# Side-chain changes in a minibinder against a DUF2808 domain-containing protein

An isoleucine on a strand of the target, a DUF2808 domain-containing protein, meets side chains from both the first and second strands of a 65-residue minibinder. The binder's third strand pairs with another target strand, which its helix also covers.

Target sequence: MRAGKCSQELGLARRGMRLALAVLVMGSLGSLVMPHSAEAQSGLVITGSEGVPVLSYRLDFGGVRSRLDRYRLTIPPQNVAVAEVQINGDRNFDGRIDPESVRLEVEGRPVELDQVYWNEEFRSLEVVARQPIAAGQEIRLVLSNVRNPSSAGIYRVEARVRGTEPNPLFRNVGNWLITIEDPERIGF

Starting binder sequence: SIFEIAKEIAKSLAKLFEALGVPPANAAAKVLIDYDDDDDDDDEYYILYLLLNSDGEYEFYLKKQ

None of these binders has been made or assayed, and all structures and binding effects are computed. Each variant is built on the template, the best design so far, and its changes carry forward only where stated.

## Around target I154

With K30R, the binder is predicted to grip the target about the same. The first-strand lysine rests on target I154, whereas arginine rests on target V25. One nonpolar contact replaces another and the charge is conserved, which may explain the tie.

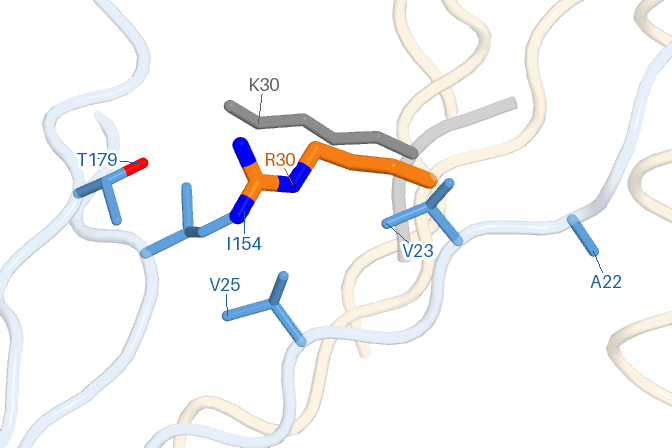
K30R is shown with the old side chain in gray, the new one in orange, and target residues including V25 and I154 in blue. In every panel, a dashed line is a polar contact in that particular model; the discussion ignores those that don't recur across predictions.

If the binder is given A25G and N26Q, it is expected to bind no differently. Loop position 25 stays marginal. Glutamine gives up the asparagine's hydrogen bond to the target I154 backbone, keeps target N92 and reaches target S28 and Y155, apparently an even exchange.

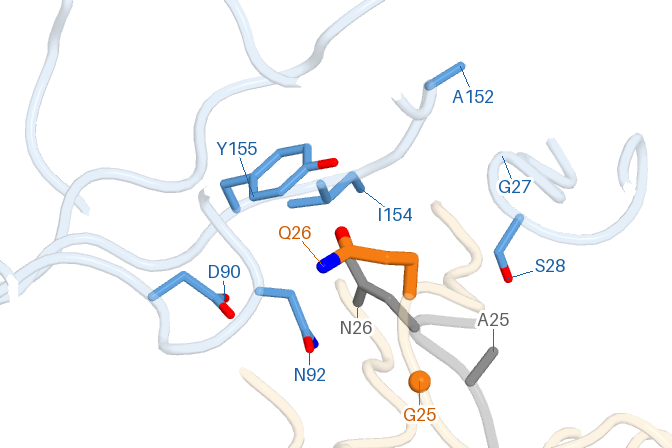
A25G and N26Q are shown with target S28, N92, I154 and Y155.

Y49F with D55G is expected to leave the complex about as stable. On the second strand, phenylalanine covers target I154 and L177 as tyrosine does, suggesting that the hydroxyl is dispensable. Glycine removes a loop salt bridge to target R91, with no evident net cost.

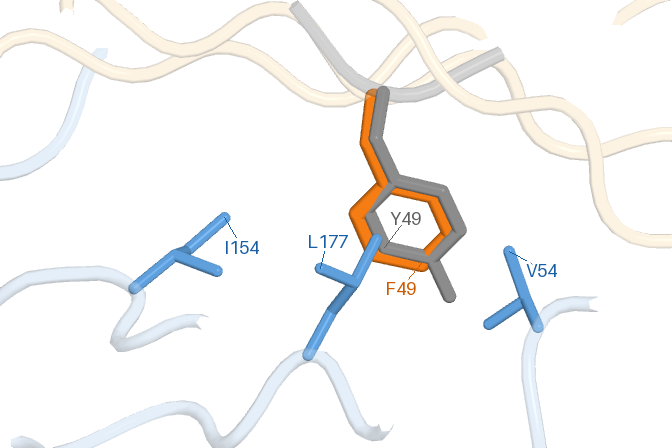
Y49F is shown with target V54, I154 and L177.

## The strand edges and their neighbors

For the D36Y and K63E variant, predicted affinity rises relative to the template. In the acidic loop, aspartate touches only target G16, while tyrosine spreads over target G16, M17 and R18 and forms a backbone hydrogen bond with that glycine. Binder position 63 reverses charge but stays against target V54. The broad ring is a plausible cause, although neither change is isolated. Both enter the template.

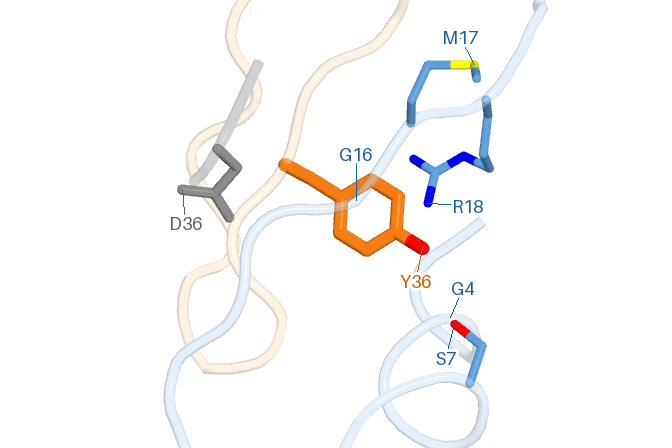
D36Y is shown with target G16, M17 and R18.

Between the template and the variant carrying A29G and Y58H, the better predicted binder is the template. Histidine preserves the third strand's backbone pairing with target V45 and T47 but loses tyrosine's contact with target L44 and I46. A smaller, more polar ring probably suits this aliphatic patch poorly. Position 29 makes little contact either way, though glycine could loosen its strand.

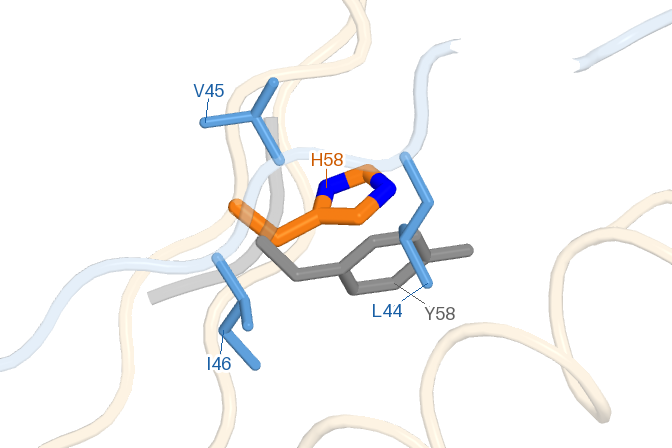
Y58H is shown with target L44, V45 and I46.

Relative to the template, N26D with D38Q does not appreciably alter the modelled association. Binder position 26 trades a hydrogen bond to target N92 for contact with target M26, and position 38 loses its backbone bond to target R14. A new hydrogen bond from binder K30 to target T179 may compensate.

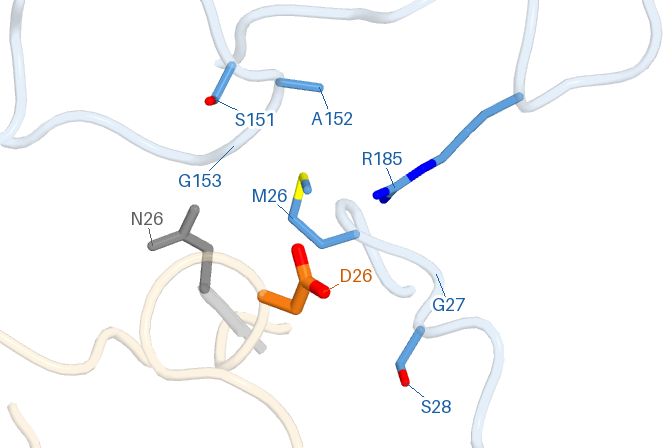
N26D is shown with target M26, G27 and S28.

With S1W and F60V, the computed grip is worse. Position 1 has no lasting contact in either form. On the third strand, F60 lies across target I46, T47 and G48 and pairs with the T47 backbone, whereas valine only grazes the site and loses that bond. The missing ring is the likelier cause.

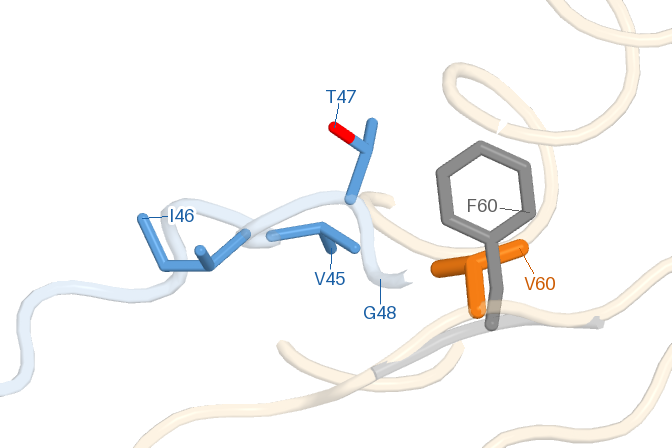
F60V is shown with target I46, T47 and G48.

Given L32F and F60S, the binder is predicted to bind worse. Serine keeps the backbone bond to target T47 without the ring's packing, and binder F3 leaves target G48, S49 and E50. On the first strand, F32 retains target A20 but loses target L21. Either change may contribute, but backbone pairing alone appears insufficient at position 60.

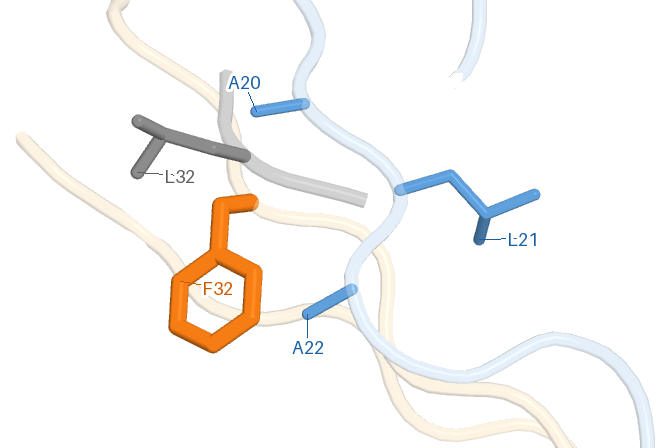
L32F is shown with target A20, L21 and A22.

K11L is expected to leave the strength of the complex essentially unchanged. The helix lysine already lies against target I46, and leucine adds target L44. That hydrophobic gain may be offset elsewhere, as binder Y49 leaves target I154 and binder D55 loses its salt bridge.

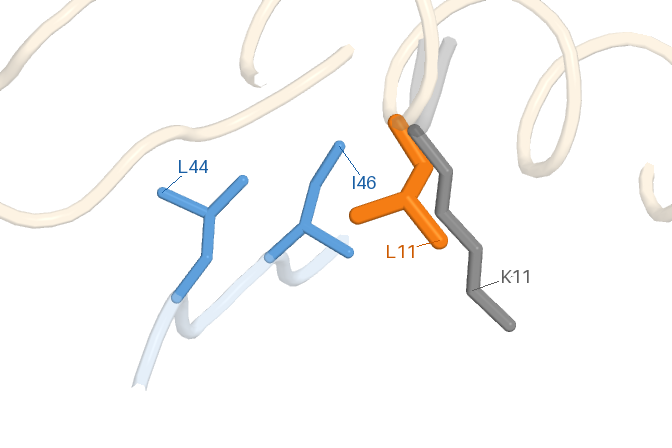
K11L is shown with target L44 and I46.

## The entry to the first strand

For the N26Q and A28N variant, predicted affinity rises. Q26 exchanges the hydrogen bond to target N92 for one from its backbone to target S28. N28 gives up alanine's pairing with target V25 and sits against target G153 and I154. The binder repositions, and its K30 pairs with the backbone of target V25 and M26. The earlier tie involving N26Q hints at a role for A28N, but the backgrounds differ. Both changes are kept.

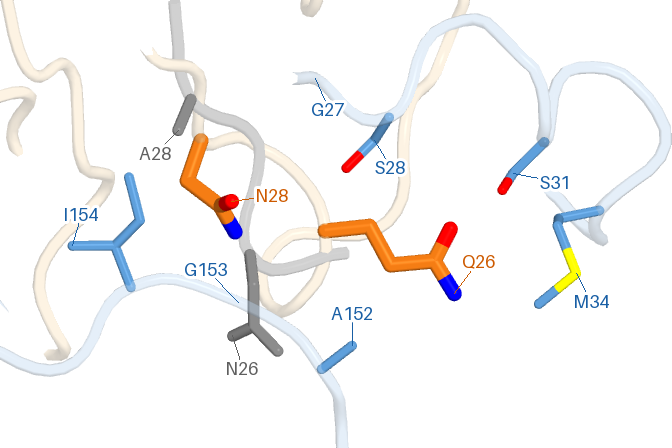
N26Q and A28N are shown with target S28, G153 and I154.

Between the template and the variant carrying N28G and D40N, prediction favors the template. Glycine has no side chain to hold against target G153 and I154, and the binder moves, undoing the new backbone bonds of its Q26 and K30. Loop position 40 loses only a glancing contact with target M1, so N28G is the more plausible cause.

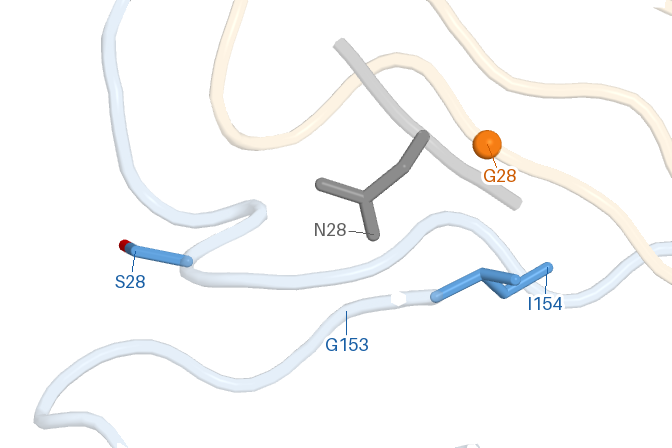
N28G is shown with target S28, G153 and I154.

Relative to the template, A29V with L32F weakens the modelled association. Position 29 remains peripheral, while F32 loses leucine's backbone bond to target V23. The binder shifts, and its Q26 and K30 again lose their backbone bonds. Added bulk may disturb how this strand lies along the target.

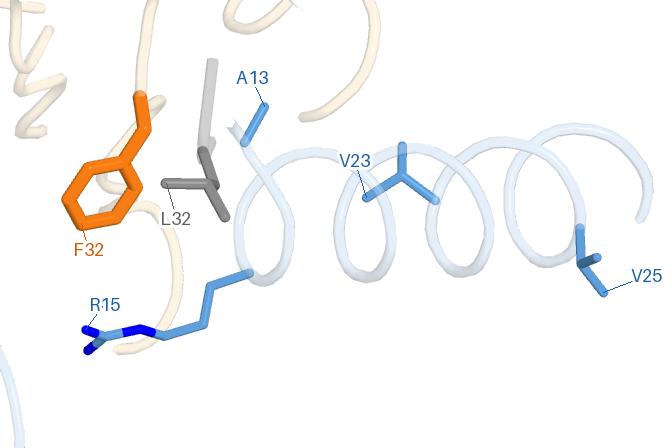
L32F is shown with target A13, V23 and V25.

## Across the sheet, helix and connecting loop

With L62A, the binder is predicted to grip less well. The third-strand leucine only brushes target V54, and alanine has no stable contact, so direct interactions explain little. The binder moves, suggesting that leucine helps support its shape.

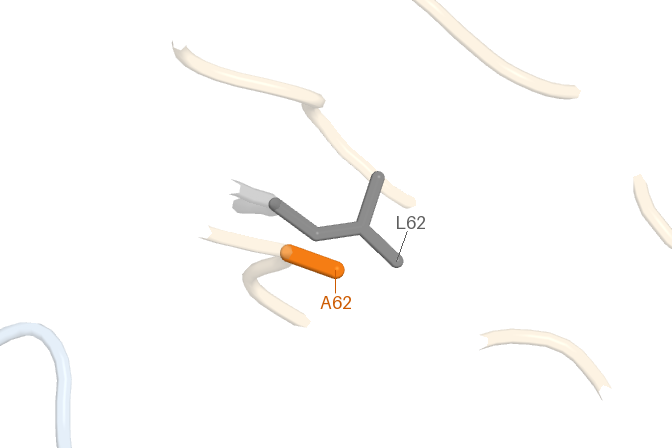
L62A is shown with no target residue near enough to draw.

If given F17Y and V31I, the binder is expected to bind much as before. The helix ring leaves target L29 and hydrogen-bonds to the target S28 backbone, apparently a fair trade of nonpolar for polar contact. On the first strand, isoleucine meets target A22 and L24 just as valine does.

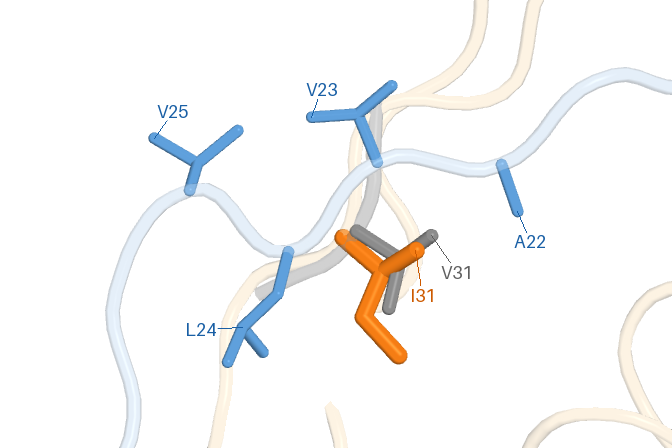
V31I is shown with target A22 and L24.

L51Y is expected to weaken the complex. The second-strand leucine sits on target I154, while the longer tyrosine reaches target D90 and R156 instead, hydrogen-bonding to the aspartate as the binder shifts. The polar gain apparently cannot repay the lost aliphatic fit.

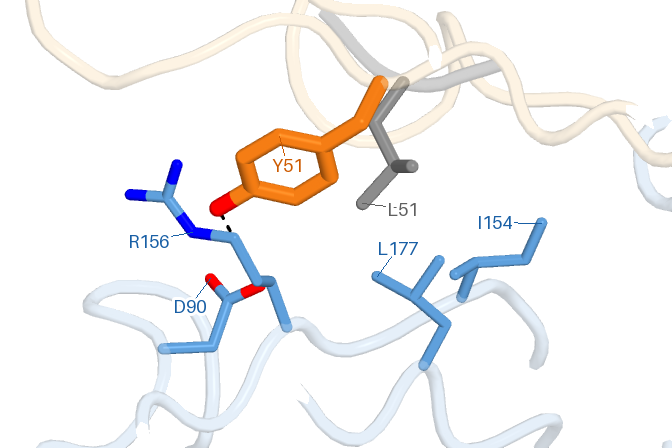
L51Y is shown with target D90, I154 and R156.

For the F3Y and D43Y variant, computed affinity falls. On the helix, Y3 keeps target E50 but loses target G48. In the acidic loop, Y43 forfeits a salt bridge to target R2 and finds no replacement. The binder also shifts, and either loss could be responsible.

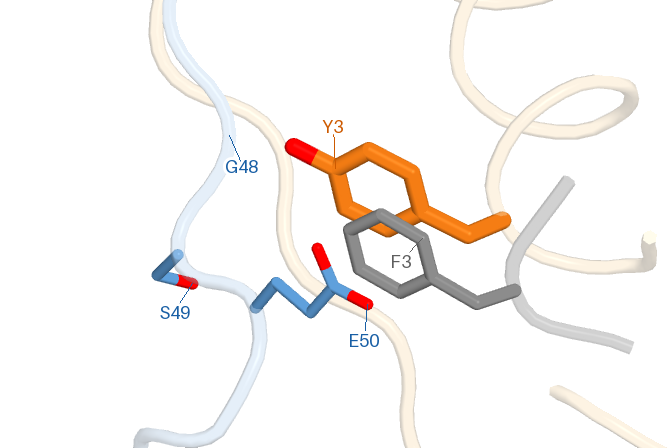
F3Y is shown with target G48, S49 and E50.

Of the template and the variant carrying L32Q and Y61H, the template is the better predicted binder. Q32 loses the backbone bond to target V23. On the third strand, H61 keeps target S49 and L177 and hydrogen-bonds to the serine, but loses tyrosine's packing and hydrogen bond with target R156. Both a more polar first strand and a shorter ring may matter.

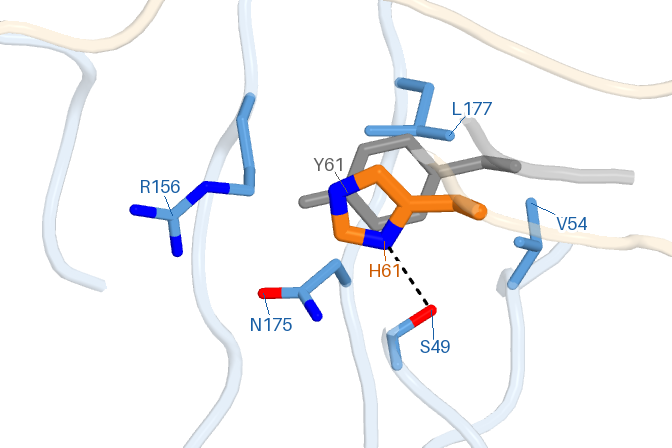
Y61H is shown with target S49, R156 and L177.

Relative to the template, A25G strengthens the modelled association. Both residues merely skim target A152, so glycine probably acts through loop flexibility. The binder resettles, its F17 meeting target M26, its Y36 packing against target G16, and its K30 pairing with target V23 instead of V25 and M26. Several variants predicted to be weaker also lose that earlier pairing, so its loss alone cannot explain them. A25G is kept, and its earlier tie alongside N26Q suggests that the benefit depends on context.

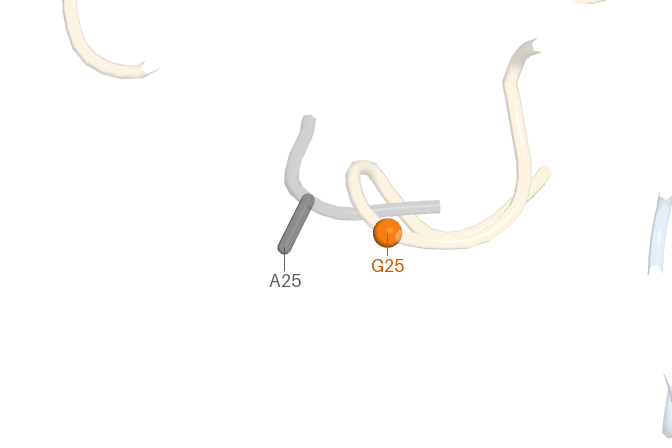
A25G is shown with no target residue close enough to appear.

## The whole interface

The best design carries A25G, N26Q, A28N, D36Y and K63E. It is predicted to bind far better than the starting binder, with a confidently modelled interface.

Final binder sequence: SIFEIAKEIAKSLAKLFEALGVPPGQANAKVLIDYYDDDDDDDEYYILYLLLNSDGEYEFYLEKQ

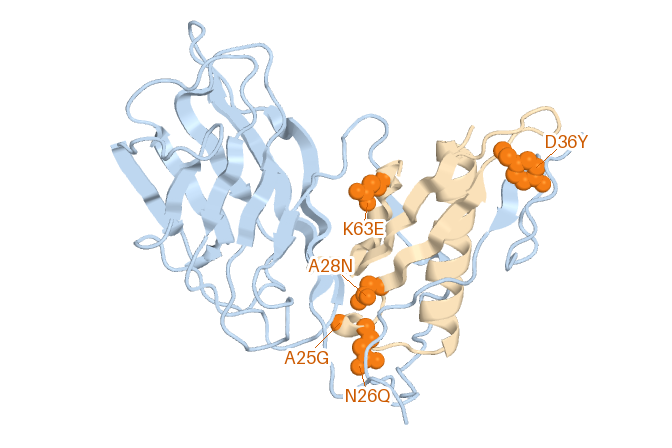
The final complex is shown with the target in pale blue, the binder in pale orange, and side chains that differ from the start as orange spheres.

The predictions favor a binder strand that pairs with target V45 and T47 and carries large aromatics: Y58 and F60 around target I46, and Y61 against target R156 and L177. Beside target I154, they favor an aliphatic L51 and a small amide at position 28, reached through a loop containing G25. At the periphery, they favor Y36 over target G16 to R18, F3 near target G48, and an acidic D43 within reach of a target arginine. Most of these preferences are inferred from paired changes, and only those at binder positions 25, 51 and 62 are isolated.

The predictions disfavor shrinking the third-strand aromatics or L62, placing glycine at 28 or tyrosine at 51, and probably replacing L32 with an aromatic or polar residue. Overall, they favor preserving close side-chain packing over exchanging it for a hydrogen bond.